User: One patch of the DUF3263 domain-containing protein from Nakamurella has the chain's only tyrosine, in a loop beside helices rich in glutamate. An antibody Fv, VH plus VL, is modelled against it, and I'd like to go through its substitutions one by one.
Target: MSTTQHRSIRDRMAARRAQQQHRQSLEQELASFATPAERLELELILSRYPDEKTAEVRDILSRQQVQAA
Starting design: VH: QVQLVQSGAEVKKPGSSVKVSCKASGGNFSQEAISWVRQAPGQGLEWMGGIFIIRSYTNYAQKFQGRVTITADESTSTAYMELSSLRSEDTAVYYCARLLLELDFERYRITNAIDIWGQGTTVTVSS VL: QSALTQPASVSASPGQSITISCTGTSSDIGRRNYVSWYQQHPGKAPKLLIFDVSDRASGVSHRFSGSKSGNTASLTISGLQAEDEADYYCASLAADARWVFGTGTKVTVL

Modelled complex:
Amino acid sequence: MSTTQHRSIRDRMAARRAQQQHRQSLEQELASFATPAERLELELILSRYPDEKTAEVRDILSRQQVQAA
Amino acid sequence: QVQLVQSGAEVKKPGSSVKVSCKASGGNFSQEAISWVRQAPGQGLEWMGGIFIIRSYTNYAQKFQGRVTITADESTSTAYMELSSLRSEDTAVYYCARLLLELDFERYRITNAIDIWGQGTTVTVSS
Amino acid sequence: QSALTQPASVSASPGQSITISCTGTSSDIGRRNYVSWYQQHPGKAPKLLIFDVSDRASGVSHRFSGSKSGNTASLTISGLQAEDEADYYCASLAADARWVFGTGTKVTVL
């Protein structure tokens, strides 16, 4: 395995860890919008963007509602 | 860029009501959230409430619940704040301001801040 | 909702740094990271300086910085200039999508 190939693997692993940390942080932030008024704030945010850009956020929110039920 | 222009100064008697207007331009009004904040002479800023225009959903500070009504007219891009049963301590400058709510896709964060302010409307309540 | 507590006044000479504290509770500053700072010159509307605890608004000098620890947020103004003489307010999102402002701090440049 070449030195270039080892660096490429390390770079991909570092990017994956950063992505997981960002997603975990986003999940915690979204969970803090717990009351009906706070959930309506999220509705305003999501309505500004095309559905494809908000898919991850909508997926997190859907999972949080199922877990809370 | 969103701009907010408010109606002119008002002089009112105790027990009456005042309705202040806030005309928005330069954005998509139906997608905006407008807050109302007041400031009595020589005193600090006090949040009164706000409206999410897309659903006409209002949220009021507990202190003003029952006396304040916040509305919006999408056809004129104008928000309104009405304060009833006025007393001398309601003498203040009344500001409308935009509540910025944005999803930052690069930082995976939500921005939530009162950012753009109208020029203020002076309401004086005296006998 | 009780106002966030700020010192009534702070004074310093040009070129010095000052820090303005803003103390709340676990239901506002301690709950989430939506803290803002505003500058207000006499007779003017407030101007947003800092949002989301530490992010500078567009066009705001890097001399302004924000931070938070526990239930206390801080605004630091470095390299104090005459035009920084103004009133400064913090604000925090509290429970139930409500906002609360600080008591305000008058900054005097000596």
């Amino acid at each position: 395995m070449s030195t270039t190939q080892h660096r490429s693997i390390r770079d991909r692993m570092a990017a994956r860890r950063a992505q997981q940390q960002h997603r975990q942080s986003l999940e915690q932030e979204l969970a803090s919008f717990a009351t009906p008024a706070e959930r309506l704030e999220l509705e305003l945010i999501l309505s500004r963007y095309p559905d494809e850009k908000t898919a991850e956020v909508r997926d997190i929110l859907s999972r949080q509602q199922v877990q809370a039920a | 860029q969103v701009q907010l222009v408010q109606s002119g100064a008002e002089v009112k008697k105790p027990g009456s009501s005042v309705k202040v207007s806030c005309k928005a331009s330069g954005g998509n009004f139906s997608q905006e959230a407008i807050s109302w904040v007041r400031q009595a002479p020589g005193q600090g800023l006090e949040w009164m409430g706000g409206i999410f225009i897309i659903r006409s959903y209002t949220n009021y500070a507990q202190k003003f619940q029952g006396r304040v009504t916040i509305t919006a007219d999408e056809s004129t891009s104008t928000a309104y704040m009405e304060l009833s049963s006025l007393r001398s301590e309601d003498t203040a400058v009344y500001y409308c301001a935009r509540l910025l709510l944005e999803l930052d896709f690069e930082r995976y964060r939500i921005t939530n801040a009162i950012d753009i302010w109208g020029q203020g409307t002076t309401v004086t309540v005296s006998s | 909702q009780s106002a966030l507590t700020q010192p009534a006044s702070v004074s310093a000479s040009p070129g010095q740094s000052i820090t303005i504290s803003c103390t709340g509770t676990s239901s506002d500053i301690g709950r989430r990271n939506y803290v803002s700072w505003y500058q207000q010159h006499p007779g003017k509307a407030p101007k947003l300086l800092i949002f989301d605890v530490s992010d500078r608004a567009s066009g705001v000098s890097h001399r302004f910085s924000g931070s938070k620890s526990g239930n206390t947020a801080s605004l630091t103004i470095s390299g104090l200039q005459a035009e920084d003489e103004a009133d400064y307010y913090c604000a925090s999102l509290a429970a139930d999508a409500r906002w609360v402002f600080g008591t305000g701090t008058k900054v005097t440049v000596l």

Model: Numbering runs sequentially along each chain. Everything here, structures and outcomes alike, is computed; no assay stands behind it, and whether any design really binds is unknown. The starting design is the first working design, and a substitution joins it only when I say so.

User: Begin with VL R32W. In CDR-L1, R32 rests on target S32 and forms a salt bridge with target E38. Does the substitution favour binding or disfavour it?

Model: It is predicted to favour it, so W32 joins the working design. W32 covers target S32, F33 and E38. The salt bridge is gone, but the broad aromatic surface probably repays it by reaching F33.

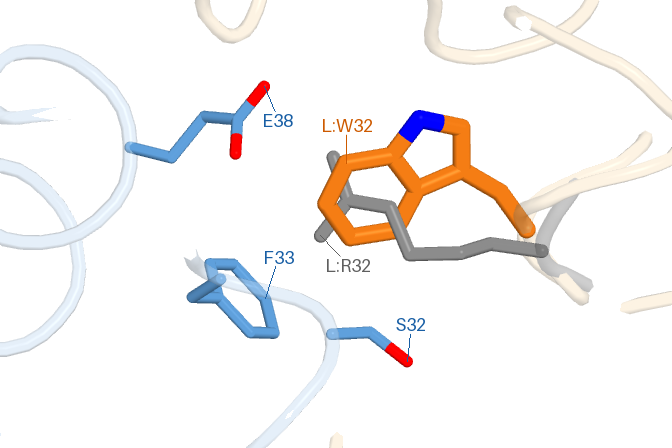
VL R32W beside target S32, F33 and E38, with the old side chain in gray, the new one in orange and the target in blue. Only one of the repeated predictions is pictured each time, with dashes for its possible hydrogen bonds; some don't hold up in repeat predictions, and the text doesn't count them.

User: Now CDR-H2, with VH F52W. F52 sits against target E41 and L44. Is predicted binding worse or better?

Model: Neither; it is predicted to be about unchanged, and F52 stays. W52 keeps L44 but trades E41 for target R48. One aromatic replaces another, which may be why little changes.

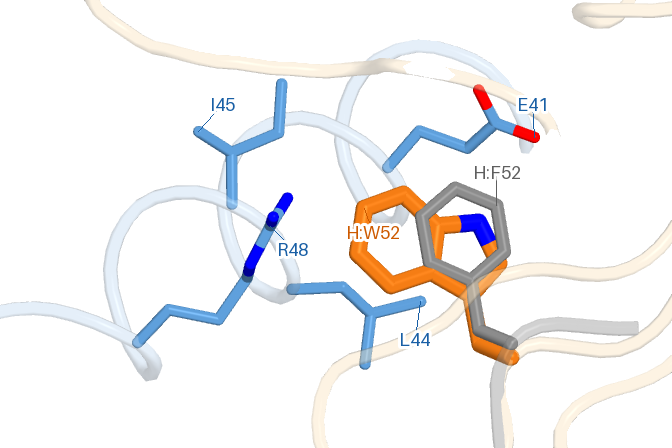
VH F52W beside target E41, L44, I45 and R48.

User: Next, four CDR-H3 substitutions together: VH F105H, Y108Q, R109K and I110V. F105 contacts target Y49 and K53. Y108 hydrogen-bonds to target Q19 and covers H22 and L26. R109 only grazes target E29, while I110 bonds to E29 through its backbone and packs against E29 and F33. How would they change the interaction?

Model: They are predicted to weaken it greatly, and none is kept. H105 has no steady contact, and Q108 merely grazes target H22, L26, E29 and E56. K109 is as marginal as R109, and V110 keeps its backbone bond. The loss of aromatic surface at 105 and 108 is a likely contributor, though the four can't be separated.

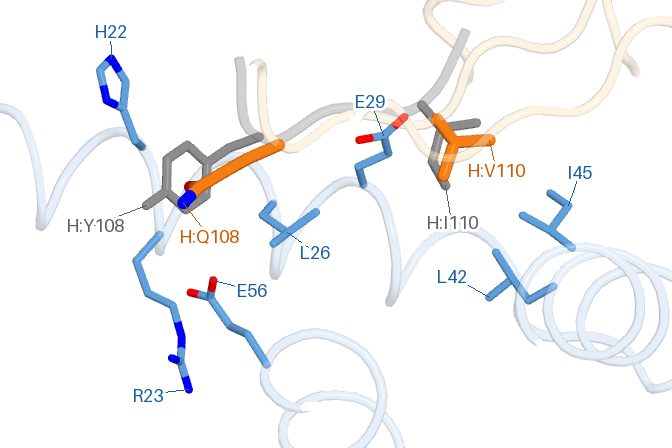
VH I110V and Y108Q beside target H22, R23, L26, E29, L42, I45 and E56.

User: VH L101W, also in CDR-H3: L101 nestles against target I45, and its backbone bonds to target R48. Tell me whether the variant gains or loses affinity.

Model: Neither, by prediction; L101 stays. W101 holds I45 and the backbone bond and adds target F33 and E41. Why the extra contacts bring no predicted gain isn't clear from the model.

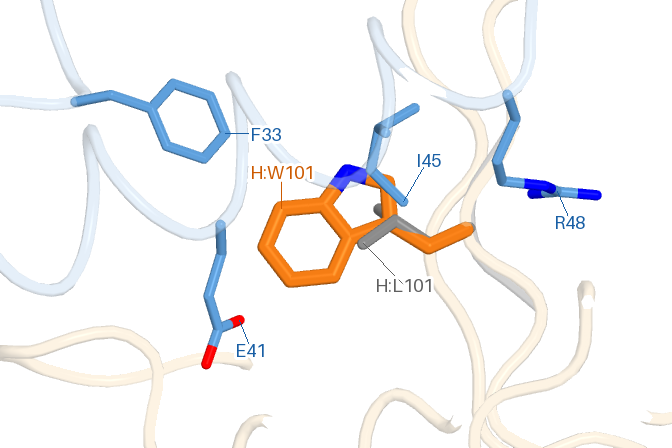
VH L101W beside target F33, E41, I45 and R48.

User: VH A33N, in CDR-H1, where A33 has no steady target contact. Describe the change in predicted affinity.

Model: Predicted affinity holds about steady, and A33 stays. N33 touches nothing steadily either. Neighbouring VH Q31 loses its backbone bond to target R48, apparently at little cost.

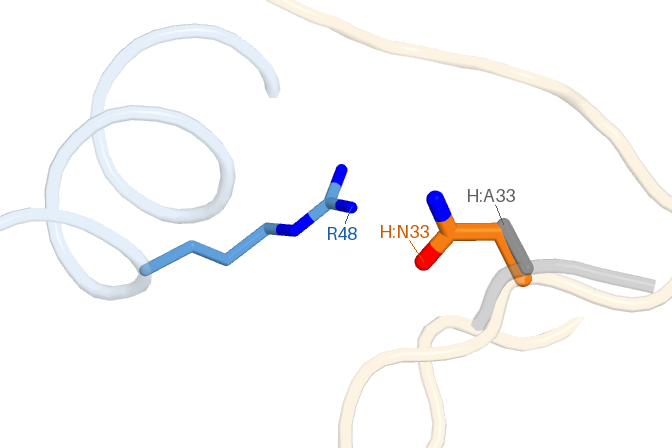
VH A33N, with target R48 shown.

User: And that neighbour, with VH Q31K? Q31 meets the target through its backbone bond to R48. Does the substitution favour binding or disfavour it?

Model: Neither, it seems; the prediction is about level, and Q31 stays. K31 keeps the backbone bond, and its side chain adds a hydrogen bond to the backbone of target S47. One more polar contact at the edge may simply be worth little.

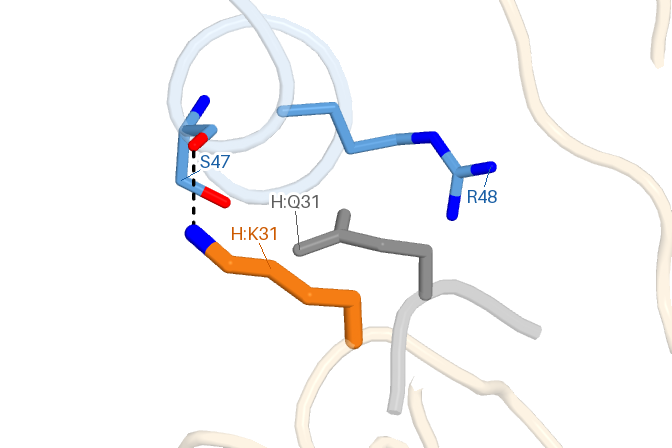
VH Q31K beside target S47 and R48.

User: In CDR-L1, VL Y34V. Y34 hydrogen-bonds to target E29 and covers E29 and F33. Is binding worse or better?

Model: Much worse, by prediction, so Y34 stays. V34 makes no steady contact; VL L93 picks up target F33 but doesn't make up the difference. V has neither the hydroxyl nor the aromatic ring, which probably explains the loss.

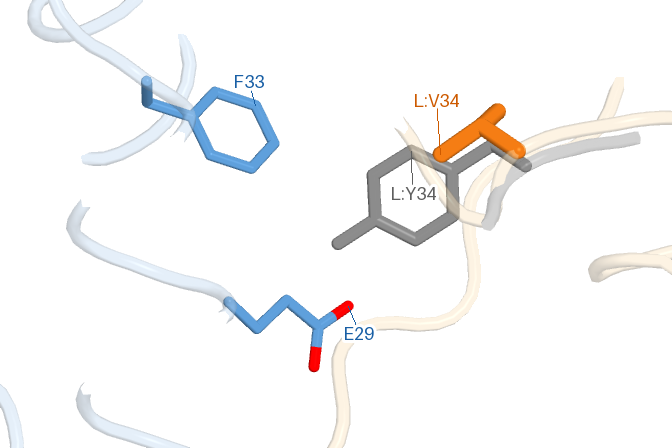
VL Y34V beside target E29 and F33.

User: Back to VH Y108, this time as Y108R. Y108 bonds to target Q19 and lies on H22 and L26. How would this change the interaction?

Model: It is predicted to strengthen it, and R108 joins the working design. R108 keeps the Q19 bond and H22, gives up L26, and forms a salt bridge with target E56. Opposite charges meeting there are the likely reason.

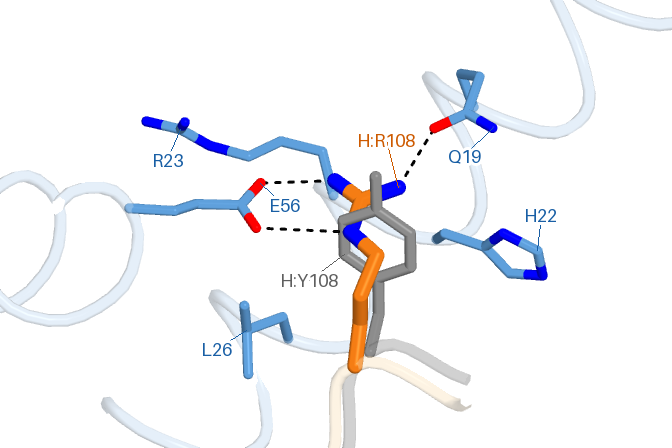
VH Y108R beside target Q19, H22, R23, L26 and E56.

User: VL R31Y, in CDR-L1. R31 bonds to the backbone of target S32 and forms a salt bridge with target E38. Tell me whether the variant gains or loses affinity.

Model: It is predicted to lose a great deal, so R31 stays. The model can't place this variant reliably, so its new contacts can't be read. Y carries no positive charge to answer E38, which plausibly matters.

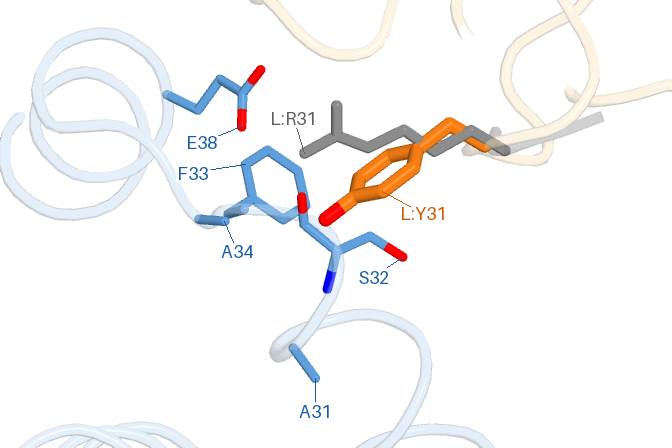
VL R31Y, laid onto the earlier design's pose, beside target A31, S32, F33, A34 and E38.

User: VH F52Y, then. F52 still covers target E41 and L44. Describe the change in predicted affinity.

Model: Predicted affinity holds about steady, and F52 stays. Y52 keeps both contacts and adds a hydrogen bond to E41. Some neighbouring contacts shift as well, with VH Y57 leaving L44, so the new bond may be offset.

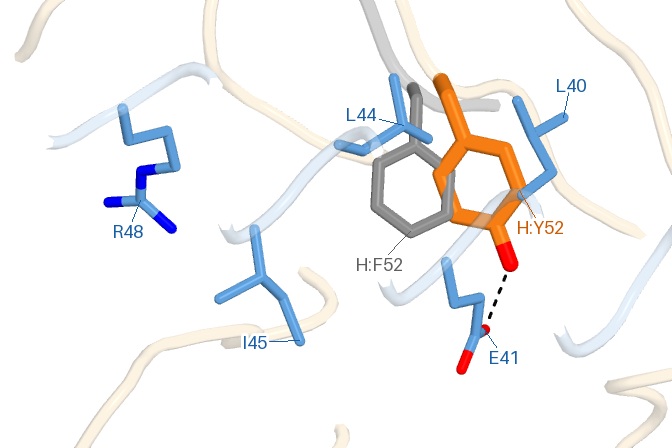
VH F52Y beside target L40, E41, L44, I45 and R48.

User: Four VH substitutions at once: Q31K, F52I, I54F and E102D. Q31 has its backbone bond to target R48, and F52 covers E41 and L44. I54 just brushes L44, and E102 brushes I45, R48 and Y49. Do they favour binding or disfavour it?

Model: Together they are predicted to favour it, and all four join the working design. K31 contacts target S47 and R48, I52 reaches L40, E41 and L44, and F54 settles on E43 and L44. D102 forms a salt bridge with R48 and a hydrogen bond to Y49. VH R55 also gains a salt bridge with E43. Better-matched charges may help, but the group hides which substitution matters; Q31K alone was about neutral.

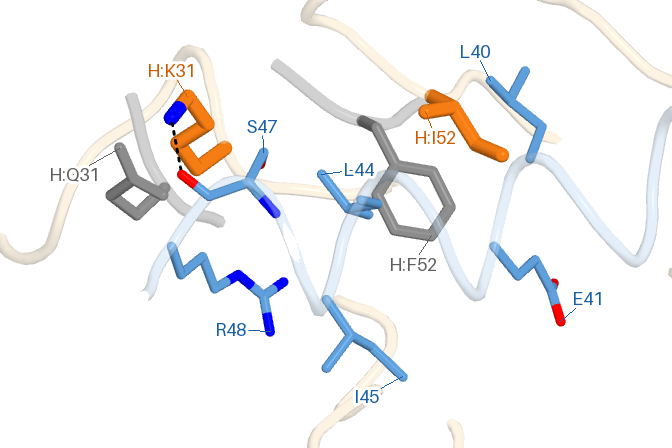
VH F52I and Q31K beside target L40, E41, L44, I45, S47 and R48.

User: Another group: VH L101R and L103Q with VL R31W and D96R. L101 touches target E41 and I45 and has its backbone bond to R48; L103 fills in against I45 and V57. R31 holds E38 and the S32 backbone. D96, in CDR-L3, bonds to T35, and its backbone to E38. Is binding worse or better?

Model: Far worse, by prediction, and none is kept. No reliable pose emerges, so no new contacts can be described. Placing polar or charged groups where L101 and L103 meet greasy residues is one likely problem, but the shares can't be divided.

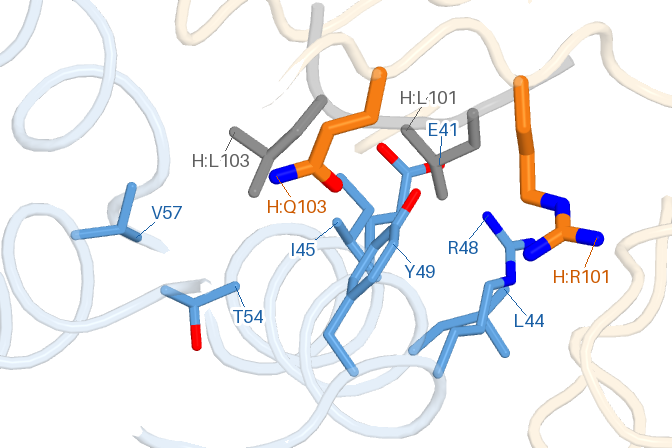
VH L101R and L103Q, laid onto the earlier design's pose, beside target E41, L44, I45, R48, Y49, T54 and V57.

User: VH I52M, R55H, Y57L and L101F. I52 covers target L40, E41 and L44; R55 touches L40 and bridges E43; Y57 lies on A37 and L40; L101 contacts E41 and I45, with its backbone bond to R48. How would they change the interaction?

Model: They are predicted to weaken it, so none is kept. M52 loses L40, H55 loses the E43 salt bridge, and L57 only skims A37 and E41. F101 keeps its contacts and adds F33. The lost charge pair and aromatic ring may contribute, but the cause is not isolated.

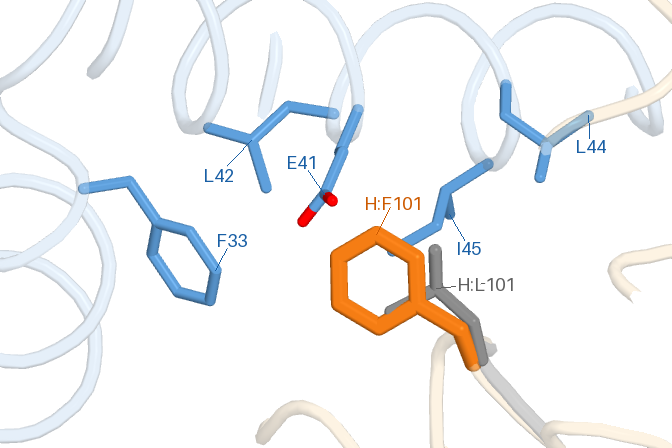
VH L101F beside target F33, E41, L42, L44 and I45.

User: VH L101Q and F105K with VL W32H and D96I. L101 has the contacts just described, F105 covers target Y49, K53 and T54, W32 covers S32, F33 and E38, and D96 bonds to T35 and, by backbone, E38. Tell me whether the variant gains or loses affinity.

Model: It is predicted to lose a great deal, and nothing carries forward. Q101 bonds to E41 and R48 and still meets I45, and H32 bonds to S32 and E38. But K105 only grazes E52 and K53, and I96 keeps just a packing contact with T35. K105 near the positive K53 is a plausible weak point, among several.

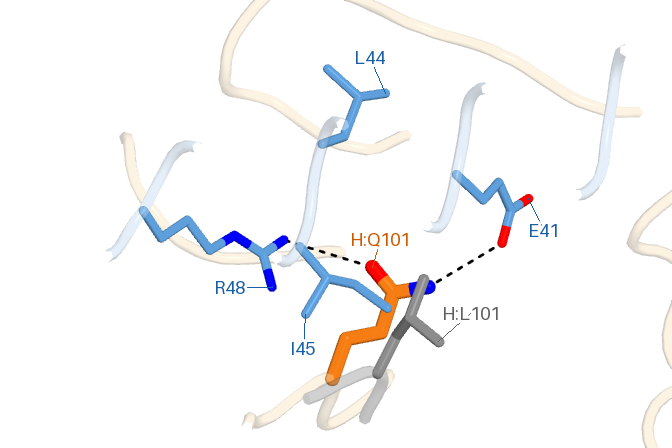
VH L101Q beside target E41, L44, I45 and R48.

User: VH A33T, Y57L and L103F with VL R31Y. A33 just brushes target L44, Y57 covers A37 and L40, L103 contacts I45 and V57, and R31 holds E38 and the S32 backbone. Describe the change in predicted affinity.

Model: Predicted affinity falls, and the working design stands. T33 is no closer than A33, L57 keeps only A37, and F103 swaps I45 for L26. Y31 grazes S32 without the E38 salt bridge, a likely part of the loss given R31Y's poor result alone.

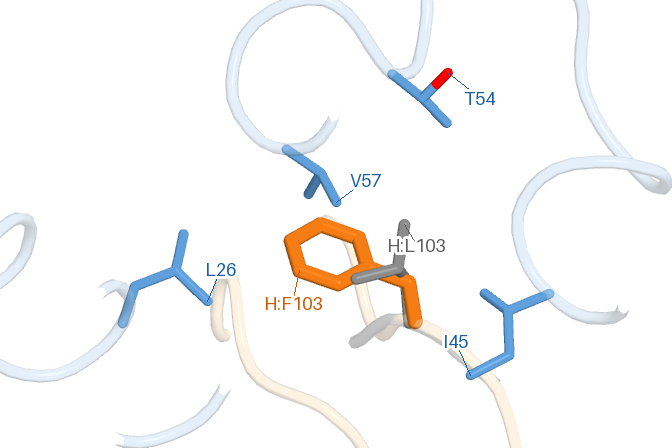
VH L103F beside target L26, I45, T54 and V57.

User: VH D102E and R108F with VL W32R and A57D. D102 bridges target R48 and bonds to Y49; R108 bonds to Q19, covers H22 and bridges E56; W32 covers S32, F33 and E38; A57, in CDR-L2, has no steady contact. Do they favour binding or disfavour it?

Model: They are strongly disfavoured, by prediction, and all are dropped. E102 only grazes I45, R48 and Y49, and F108 keeps H22 alone. R32 regains the E38 salt bridge, while D57 touches nothing steadily. Two salt bridges vanish from VH, probably a large part of the cost.

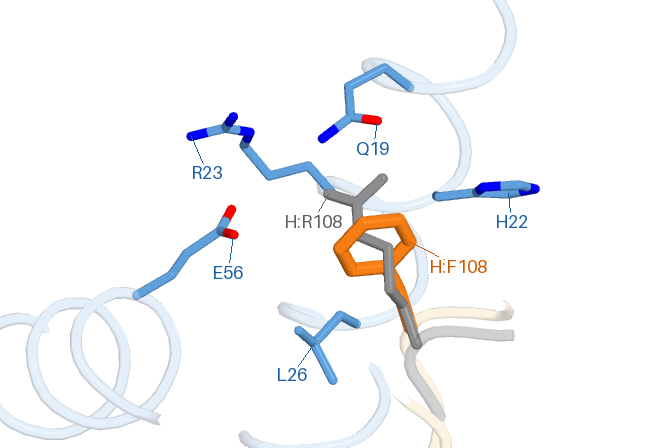
VH R108F beside target Q19, H22, R23, L26 and E56.

User: VH D102N, F105Y and I110M with VL Y34R. D102 pairs with target R48 and Y49, F105 covers Y49, K53 and T54, and Y34 bonds to E29 and covers F33. I110 has its backbone bond to E29 and touches E29, L30 and I45. Is binding worse or better?

Model: Much worse, by prediction, and none is kept. The pose is too uncertain to read contacts from. N102 lacks the charge that pairs with R48, and R34 lacks Y34's aromatic ring; either could hurt, but the group can't say which does.

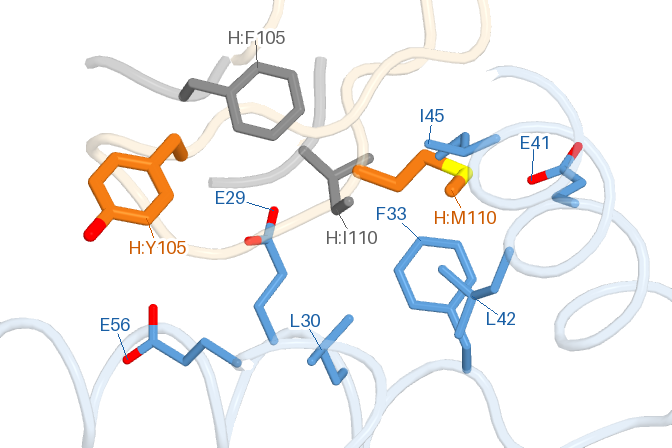
VH I110M and F105Y, laid onto the earlier design's pose, beside target E29, L30, F33, E41, L42, I45 and E56.

User: VH F54L, in CDR-H2, where F54 rests on target E43 and L44. How would it change the interaction?

Model: It likely wouldn't, by prediction, so F54 stays. L54 keeps both contacts, presumably because either greasy side chain suits L44. Small losses in VL, at Y34 and A97, don't move the prediction noticeably.

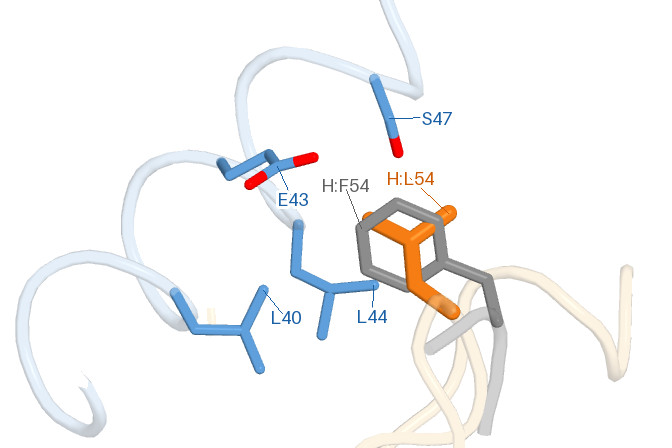
VH F54L beside target L40, E43, L44 and S47.

User: So which design ends up best?

Model: The working design with VL W32 and VH K31, I52, F54, D102 and R108. It is predicted to bind far better than the starting design, with a confidently modelled interface.
Final design: VH: QVQLVQSGAEVKKPGSSVKVSCKASGGNFSKEAISWVRQAPGQGLEWMGGIIIFRSYTNYAQKFQGRVTITADESTSTAYMELSSLRSEDTAVYYCARLLLDLDFERRRITNAIDIWGQGTTVTVSS VL: QSALTQPASVSASPGQSITISCTGTSSDIGRWNYVSWYQQHPGKAPKLLIFDVSDRASGVSHRFSGSKSGNTASLTISGLQAEDEADYYCASLAADARWVFGTGTKVTVL

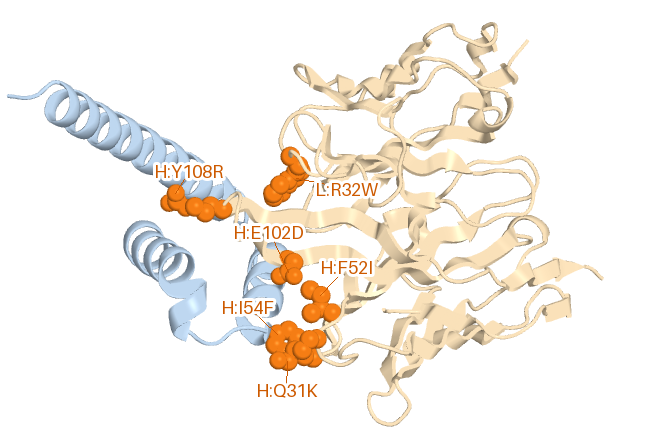
The whole final complex, with the target in pale blue, the binder in pale orange and the side chains that differ from the start as orange spheres.

User: What does this target want from a binder, then?

Model: The predictions favor charges that answer its own. VL R31 facing target E38 is the clearest case: R31Y is much worse alone and sits in a losing group too. VH R108 opposite E56 improves on Y108. VH D102 opposite R48 and R55 opposite E43 look useful, but only grouped substitutions bear on them.

They also favor aromatic side chains in CDR-L1. VL Y34 both bonds to E29 and covers F33, and V34 fails badly. VL W32 beats R32 directly; H32 and a return to R32 appear only in losing groups.

In VH, greasy residues suit the ridge around L40, L44 and I45. Position 52 tolerates F, W or Y, and I52 belongs to the improved group; position 54 takes F or L. Position 101 accepts L or W, while its R and Q versions fall in much weaker groups. Keeping L103, F105, I110 and Y57 is sensible but less certain, since their replacements were never tested alone. The same goes for VL D96, which bonds to T35.

What to avoid is removing a charge partner or the CDR-L1 aromatics, and, more tentatively, putting polar groups against the greasy ridge. Extra contacts alone are no promise: VH L101W and Q31K both add some, with no clear predicted gain.